Nanobody variants against a RelE/ParE family toxin

A glutamate sits on a helix of our target, a bacterial RelE/ParE family toxin from a type II toxin-antitoxin system, where the backbones of a nanobody's CDR2 and CDR3 loops converge on it. We will change that nanobody step by step and follow the interface. Every structure and every effect on binding here comes from a computer prediction, and none is measured.

The target sequence is: MKFELKFSVEADLQLEELEQSPDKKAVCKALHKALGYMETNLKHPSLNTHLYSRESGKNGEKVFESYAQNKTPGAYRIFWHYGPVAGAIFILSIVPHP

The starting nanobody is: EVQVVESGGGLVQPGGSLRLSCAASGFTIPFSRIIVGWYRQAPGNQHERVAIIAAGGSTTYPDSVKGRFTISRDNAKNTGYLQMNSLKSEDTAVYYCATVDALSYSGDDAYWGQGTQVTVSS

This is the structural model for those sequences.
């Protein structure tokens, strides 16, 4: 199943900052790979997706947490929900794992 | 009703400094969730983004102002700031503050102020 990715303003800025950081090339590669899986194979095991019950979307949507795994310290977490447009995934934020 | 008002513009000599303020009111969400951006437009040019401060606190600048401009915020006062140092004639423009809910869909409309003129001239 293919999804269209939509980005919150916050997530778009977070991704832009990473793409402009020369010391974050490996992270960006892992993120683009993870986002690609989210578009084409959302159940890909490398995403390690699970419900994140501590937050909700703008309209109460269930939030999920997926991972962009890489070989450098500190994987990145991708927070997202389904919709609101059918067939879309809304990316809420992209942050480092503590 | 959301209102965004810029202030602090003026005439300054090259090498000088100015501090712009962006006062926001009327949001129904905490200001800490608002992304603040500063943009500028000189005659004959397109809008240029010059600073962004995200809800999470990270800041971004283009190379043209990096090291000279600093964006900051005071969430208790619903106010964003742009400190502009080492000003050059090419910094002459109308400066606009834009505000948007961090959880809005990218591409949704931001709330803009009226702009404040900055003129750098000897």
């Amino acid at each position: 199943m293919k999804f269209e990715l939509k980005f919150s303003v916050e997530a778009d800025l977070q991704l832009e900052e990473l793409e402009q950081s020369p010391d974050k090339k490996a992270v960006c590669k892992a993120l683009h790979k993870a986002l690609g899986y989210m578009e084409t194979n959302l159940k890909h095991p490398s995403l390690n997706t699970h419900l994140y019950s501590r937050e909700s979307g703008k309209n109460g949507e269930k939030v999920f947490e997926s991972y962009a795994q890489n070989k450098t310290p500190g994987a990145y977490r991708i927070f997202w929900h389904y919709g609101p447009v059918a067939g879309a995934i809304f990316i809420l934020s992209i942050v480092p794992h503590p | 009703e959301v209102q965004v008002v810029e202030s602090g513009g003026g005439l300054v000599q090259p090498g000088g400094s100015l501090r712009l303020s962006c006062a926001a009111s009327g949001f129904t969400i905490p200001f800490s969730r608002i992304i603040v951006g500063w943009y500028r437009q000189a005659p004959g040019n397109q809008h240029e983004r010059v600073a962004i401060i995200a809800a999470g606190g990270s800041t971004t600048y283009p190379d043209s102002v990096k090291g000279r401009f600093t964006i900051s915020r005071d969430n208790a006062k619903n106010t964003g700031y742009l400190q502009m140092n080492s000003l050059k004639s090419e910094d002459t423009a109308v400066y606009y503050c834009a505000t948007v809910d961090a959880l809005s869909y990218s591409g949704d409309d931001a709330y803009w102020g009226q702009g404040t003129q900055v003129t750098v001239s000897s």

Numbering runs sequentially along each chain, without an antibody scheme, so our glutamate is target E10. It hydrogen bonds with the backbones of binder A55, G56 and A102. Nearby, binder I35 and I52 cover a hydrophobic patch formed by target V9 and L13, and binder R49 forms a salt bridge with target E16. Mutations are always in the binder, and each variant is compared with the parent sequence, meaning the best design so far.

We begin with A to N at position 102 and L to D at position 103, a pair strongly disfavored by the calculation. In the parent sequence, A102 lies against target E10, bonded backbone to backbone, while L103 only grazes target S8, K58 and F90. The variant cannot be placed reliably on the target, and we cannot separate the two mutations.

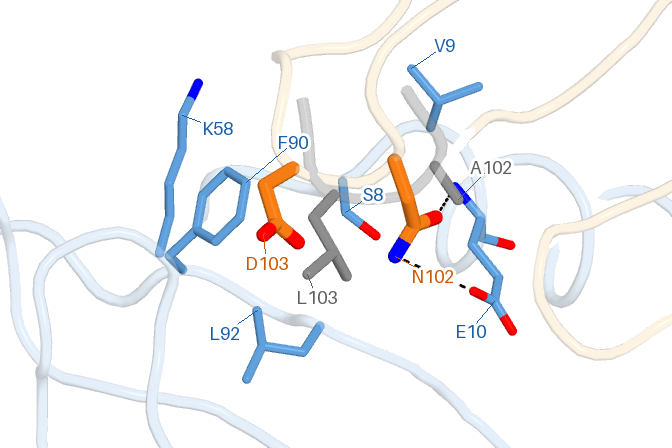
A to N at position 102 and L to D at position 103 near target S8, E10, K58 and F90, with old side chains gray, new ones orange and target residues blue. Only one of the repeated predictions is pictured each time, with dashes for its possible hydrogen bonds; the text follows the consensus of the predictions, so the two can differ.

Y to E at position 105 is predicted to impair binding. The tyrosine rests on target K6 and F90, and with glutamate the binding geometry becomes uncertain. In this background, the ring may supply packing that the loop needs.

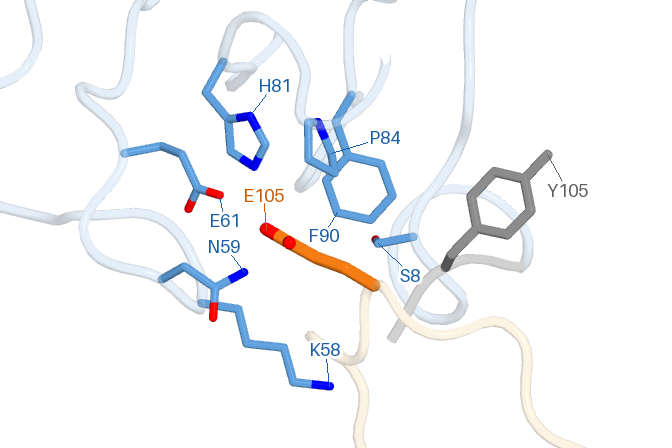
Y to E at position 105, laid onto the earlier pose near target K58, P84 and F90.

Combining A to G at position 55 with Y to Q at position 105 is expected to reduce affinity. This alters a residue whose backbone bonds to target E10 and removes the ring from target K6 and F90. No dependable complex emerges, and either added flexibility or lost packing could be responsible.

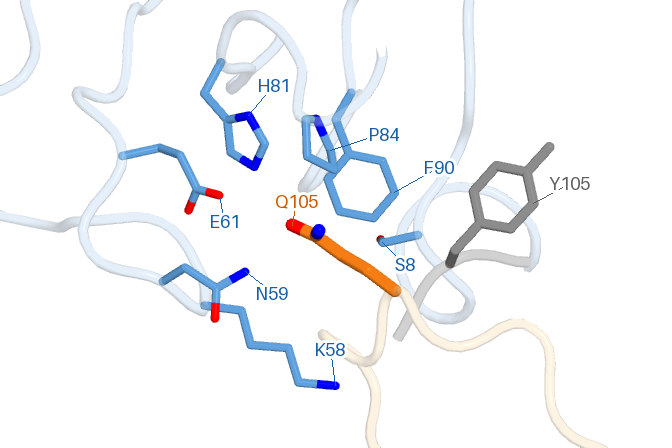
Y to Q at position 105, laid onto the earlier pose near target P84 and F90.

A to V at position 102, alone, is predicted to impair binding severely. Alanine brings its backbone right up to that of target E10, and with valine there is no convincing fit. A branched side chain probably lacks room at such close range.

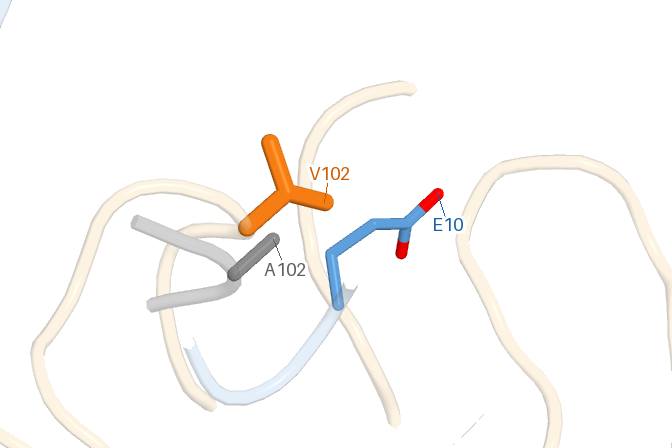
A to V at position 102 beside target E10.

Next come I to E at position 52 and S to L at position 104, which the calculation strongly disfavors. Binder I52 covers target L13, and S104 shares a backbone hydrogen bond with target V9. The variant's placement is uncertain. A charge against leucine is plausibly costly, though the added bulk at 104 may matter too.

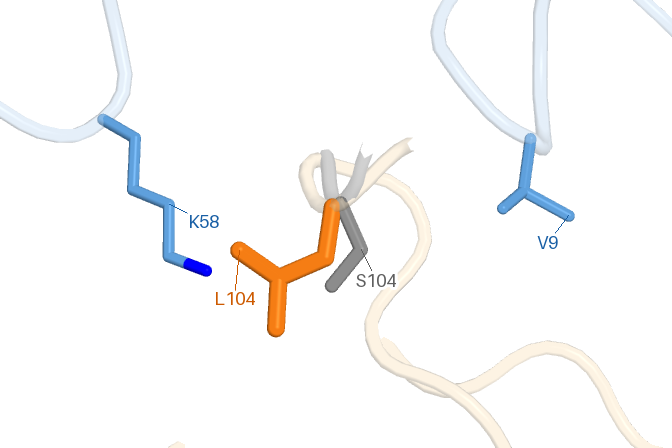
S to L at position 104, laid onto the earlier pose near target V9 and K58.

G to M at position 107 is predicted to improve binding. Glycine has no steady contact, and methionine only brushes target V9, but the interface shifts around it. Binder A54 now meets target L13, while S58 and the backbone of T59 reach target E17. In exchange, CDR3 gives up V100's packing on target V9, D101's salt bridge with target K58 and S106's backbone bond to target F7. The benefit may come from seating CDR2 more fully on the helix. This variant becomes the parent sequence.

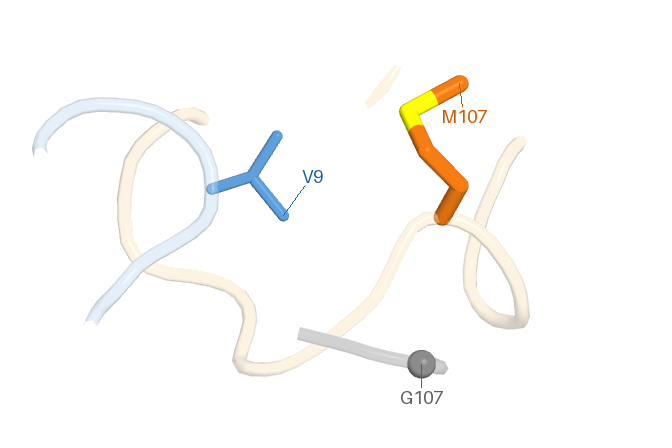
G to M at position 107 near target V9, with the old binder laid onto the new pose.

S to N at position 58 leaves predicted binding about the same. Both side chains touch target E17 and hydrogen bond to it, although binder T59 and T60 lose contacts with target E17 and E16, respectively. We keep serine.

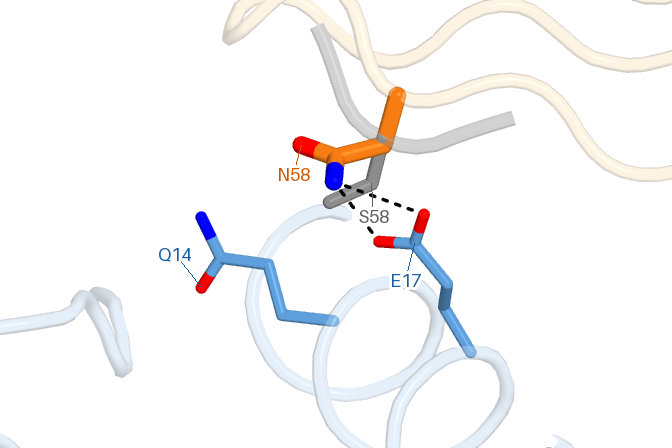
S to N at position 58 beside target Q14 and E17.

A to N at position 55 with S to N at position 106 is expected to reduce affinity sharply. Asparagine 55 still hydrogen bonds to target E10, but the backbone bonds from positions 55 and 56 disappear, as does packing by A54 on target L13 and S58 on target E17. Position 106 stays marginal, so suspicion falls on 55, without proof.

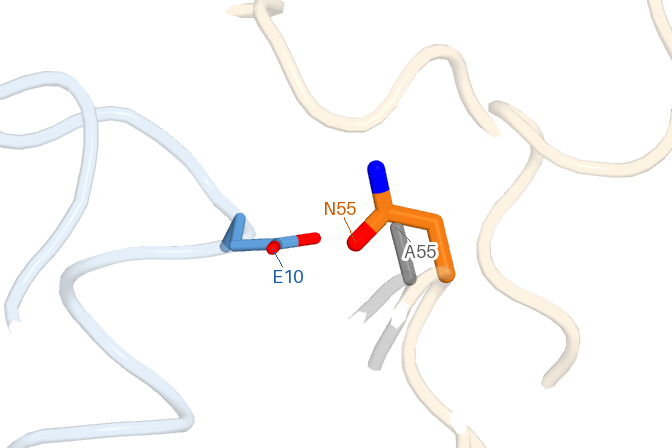
A to N at position 55 beside target E10.

A to I at position 102 is heavily disfavored by the calculation. The snug contact with target E10 gives way to an unresolved binding geometry. This echoes valine and supports the inference that space here is tight.

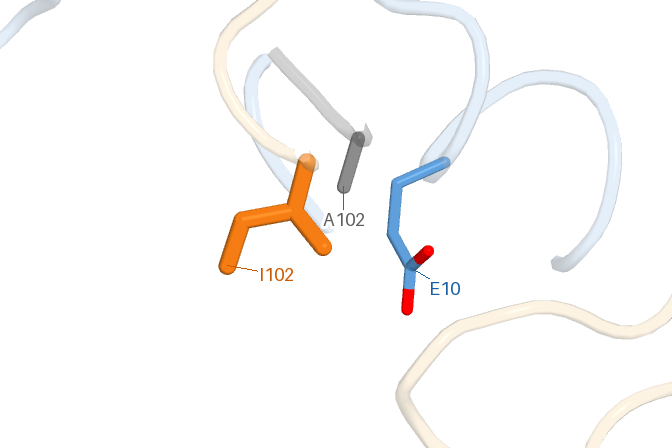
A to I at position 102 beside target E10.

Together, L to E at position 103 and M to Y at position 107 are predicted to impair binding greatly. In the parent sequence, L103 leans on target K58 and M107 skims target V9. Glutamate could in principle pair with that lysine, but no reliable complex appears, and either mutation could be the cause.

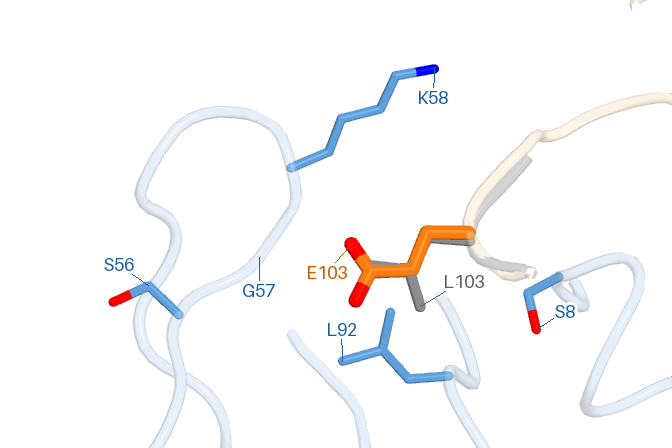
L to E at position 103 near target S8, K58 and L92.

Y to E at position 105 with S to T at position 106 is expected to enhance affinity. Tyrosine in this parent sequence lies on target P84 and F90, whereas glutamate lies on K6 and F90, bringing a negative charge near the lysine. Threonine, like serine, hardly reaches target V9. Recall that the same glutamate is disfavored in the starting design, so its effect may depend on M107 or T106, or threonine may supply the gain. Both mutations are carried forward.

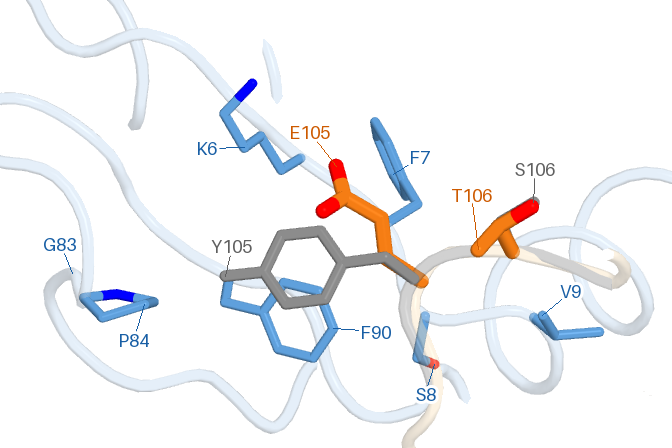
Y to E at position 105 and S to T at position 106 near target K6, V9, P84 and F90.

The calculation disfavors A to K at position 55 paired with S to T at position 58. Lysine keeps the backbone bond to target E10 and adds packing there, while threonine stays on target E17 but loses serine's hydrogen bond and its contact with target Q14. Binder A54, T60 and M107 also lose their packing, which suggests a looser seat on the helix.

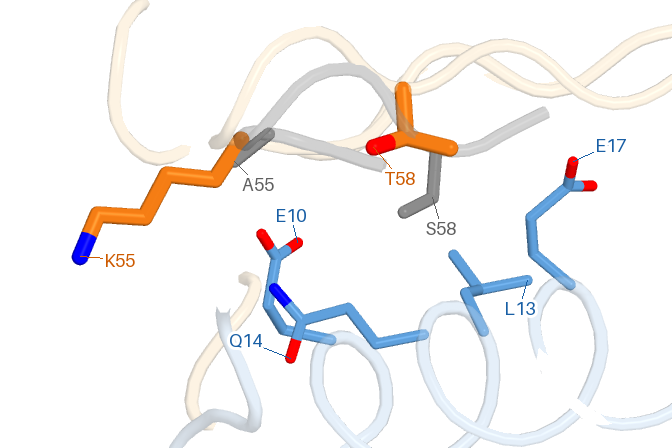
A to K at position 55 and S to T at position 58 near target E10, L13, Q14 and E17.

S to R at position 58 with D to A at position 101 is predicted to impair binding severely. Serine fits against target Q14 and E17, and aspartate only grazes target K58. Arginine might seem a natural partner for E17, but the variant has no trustworthy placement. Its length may be the problem, though the lost aspartate could also affect CDR3.

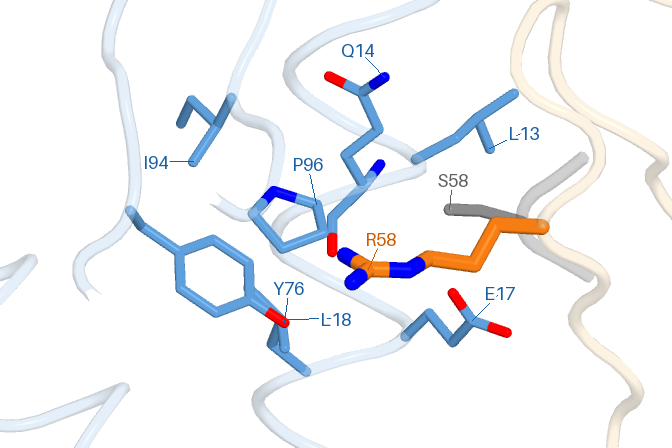
S to R at position 58, laid onto the earlier pose near target L13, Q14 and E17.

S to T at position 58 with T to V at position 60 is strongly favored by the calculation. Threonine 58 packs against target Q14 and E17 without serine's hydrogen bond, and valine 60 meets target E16 and E17 just as threonine does. The extra nonpolar surface may suit the carbon stems of these polar side chains, but the contacts do not explain so large a gain, and neither mutation is tested alone. Both enter the parent sequence.

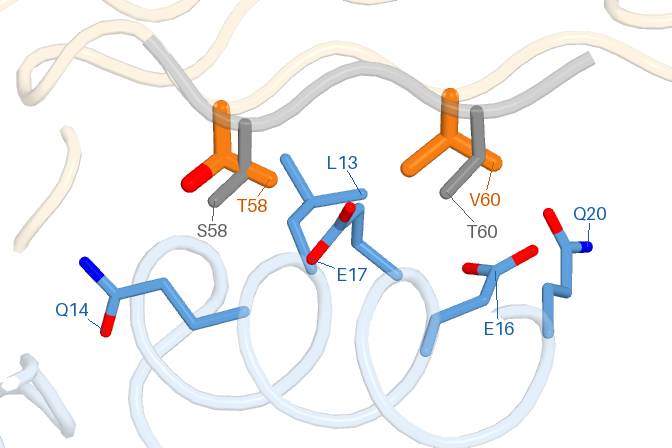
S to T at position 58 and T to V at position 60 near target Q14, E16 and E17.

M to G at position 107 is expected to reduce affinity greatly. By now methionine is packed against target V9, and without it the complex is no longer well defined. So methionine is preferred to glycine in two different backgrounds.

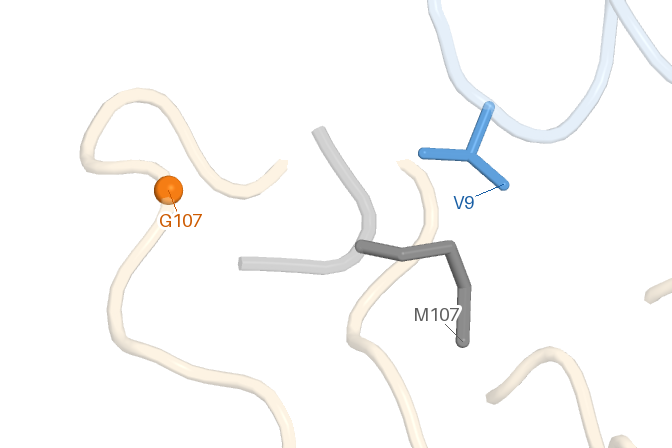
M to G at position 107, laid onto the earlier pose near target V9.

Y to E at position 61 is roughly neutral in the calculation. Either residue makes only glancing contact with target Q20, as befits the rim of an interface. The parent sequence stays as it is.

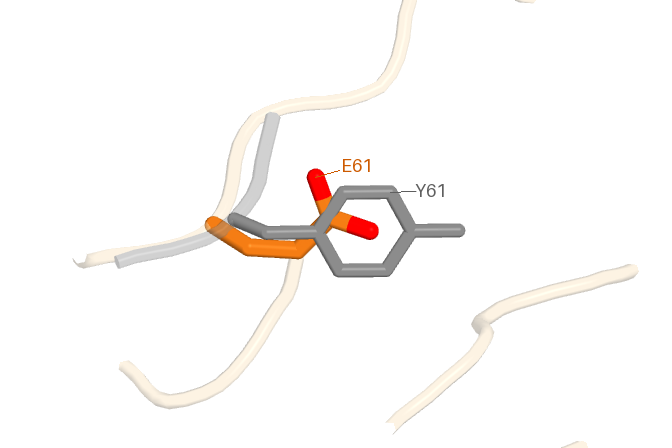
Y to E at position 61, with no target residue close enough to be drawn.

A to Y at position 55 is predicted to impair binding by a wide margin. Tyrosine retains the backbone bond to target E10 and adds packing against it, but binder A54 comes away from target L13. A large side chain here may cost its neighbor a more useful hydrophobic contact.

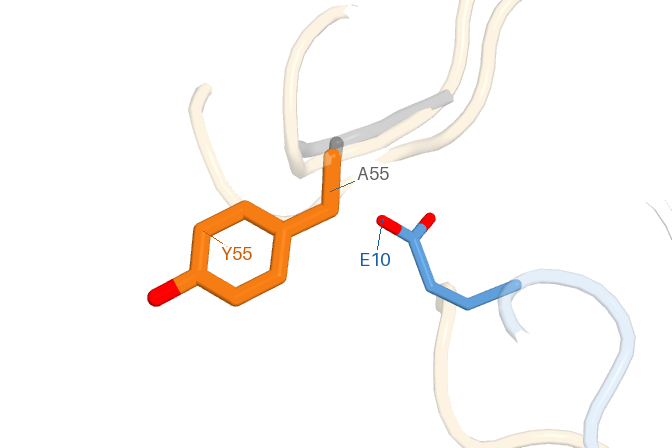
A to Y at position 55 beside target E10.

With G to L at position 56, expected affinity is essentially unchanged. The backbone bond to target E10 survives, and leucine adds packing on that residue without evident benefit. There seems to be room here, but we keep glycine.

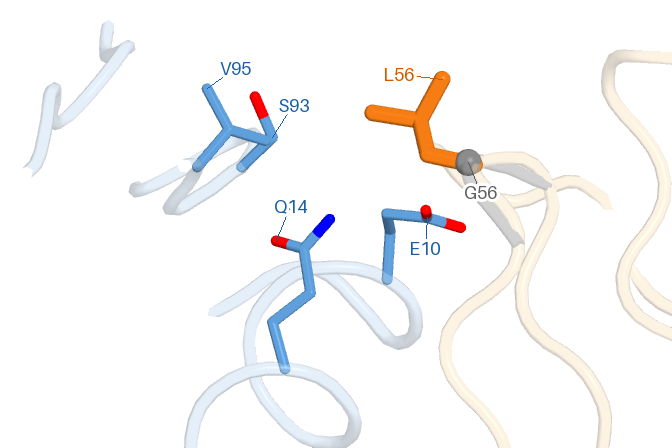
G to L at position 56 near target E10, Q14, S93 and V95.

A to S at position 55 with E to Y at position 105 is disfavored by the calculation. Serine adds a hydrogen bond to target E10, while tyrosine settles on target P84 and F90, giving up the salt bridge that E105 makes with target K6 in the parent sequence. Losing that charge pair is a plausible cause, although serine may contribute.

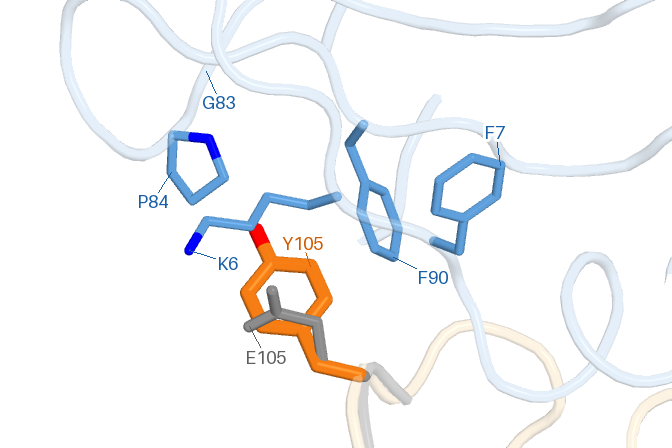
E to Y at position 105 near target K6, P84 and F90.

The best design overall therefore carries T58, V60, E105, T106 and M107. The calculation favors it strongly over the start and models its interface with confidence.

Its sequence is: EVQVVESGGGLVQPGGSLRLSCAASGFTIPFSRIIVGWYRQAPGNQHERVAIIAAGGTTVYPDSVKGRFTISRDNAKNTGYLQMNSLKSEDTAVYYCATVDALSETMDDAYWGQGTQVTVSS

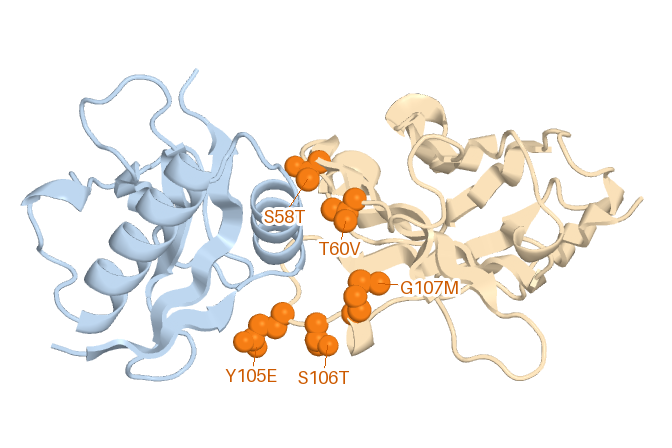
The whole final complex, with the target pale blue, the binder pale orange and side chains that differ from the start as orange spheres.

So what does this target want? The predictions favor a binder that holds target E10 with backbone hydrogen bonds from positions 55, 56 and 102, and target V9 with the backbone of 104. They favor alanine at 55 and 102, where every variant with a replacement fares worse, while 56 tolerates leucine. They also favor hydrophobic cover for target V9 and L13, supplied by binder I35, I52, A54 and M107.

Farther along the helix, the preferred pair is the compact, branched T58 and V60 against target Q14, E16 and E17, beside binder R49's salt bridge to E16. On the other side, binder L103 rests on target K58, and E105 meets target K6 and F90, though that glutamate is favored only in the company of T106 and M107. The predictions argue against bulk at 55 or 102 and glycine at 107 and, less certainly because the mutations come in pairs, against acidic residues at 52 or 103 and arginine at 58.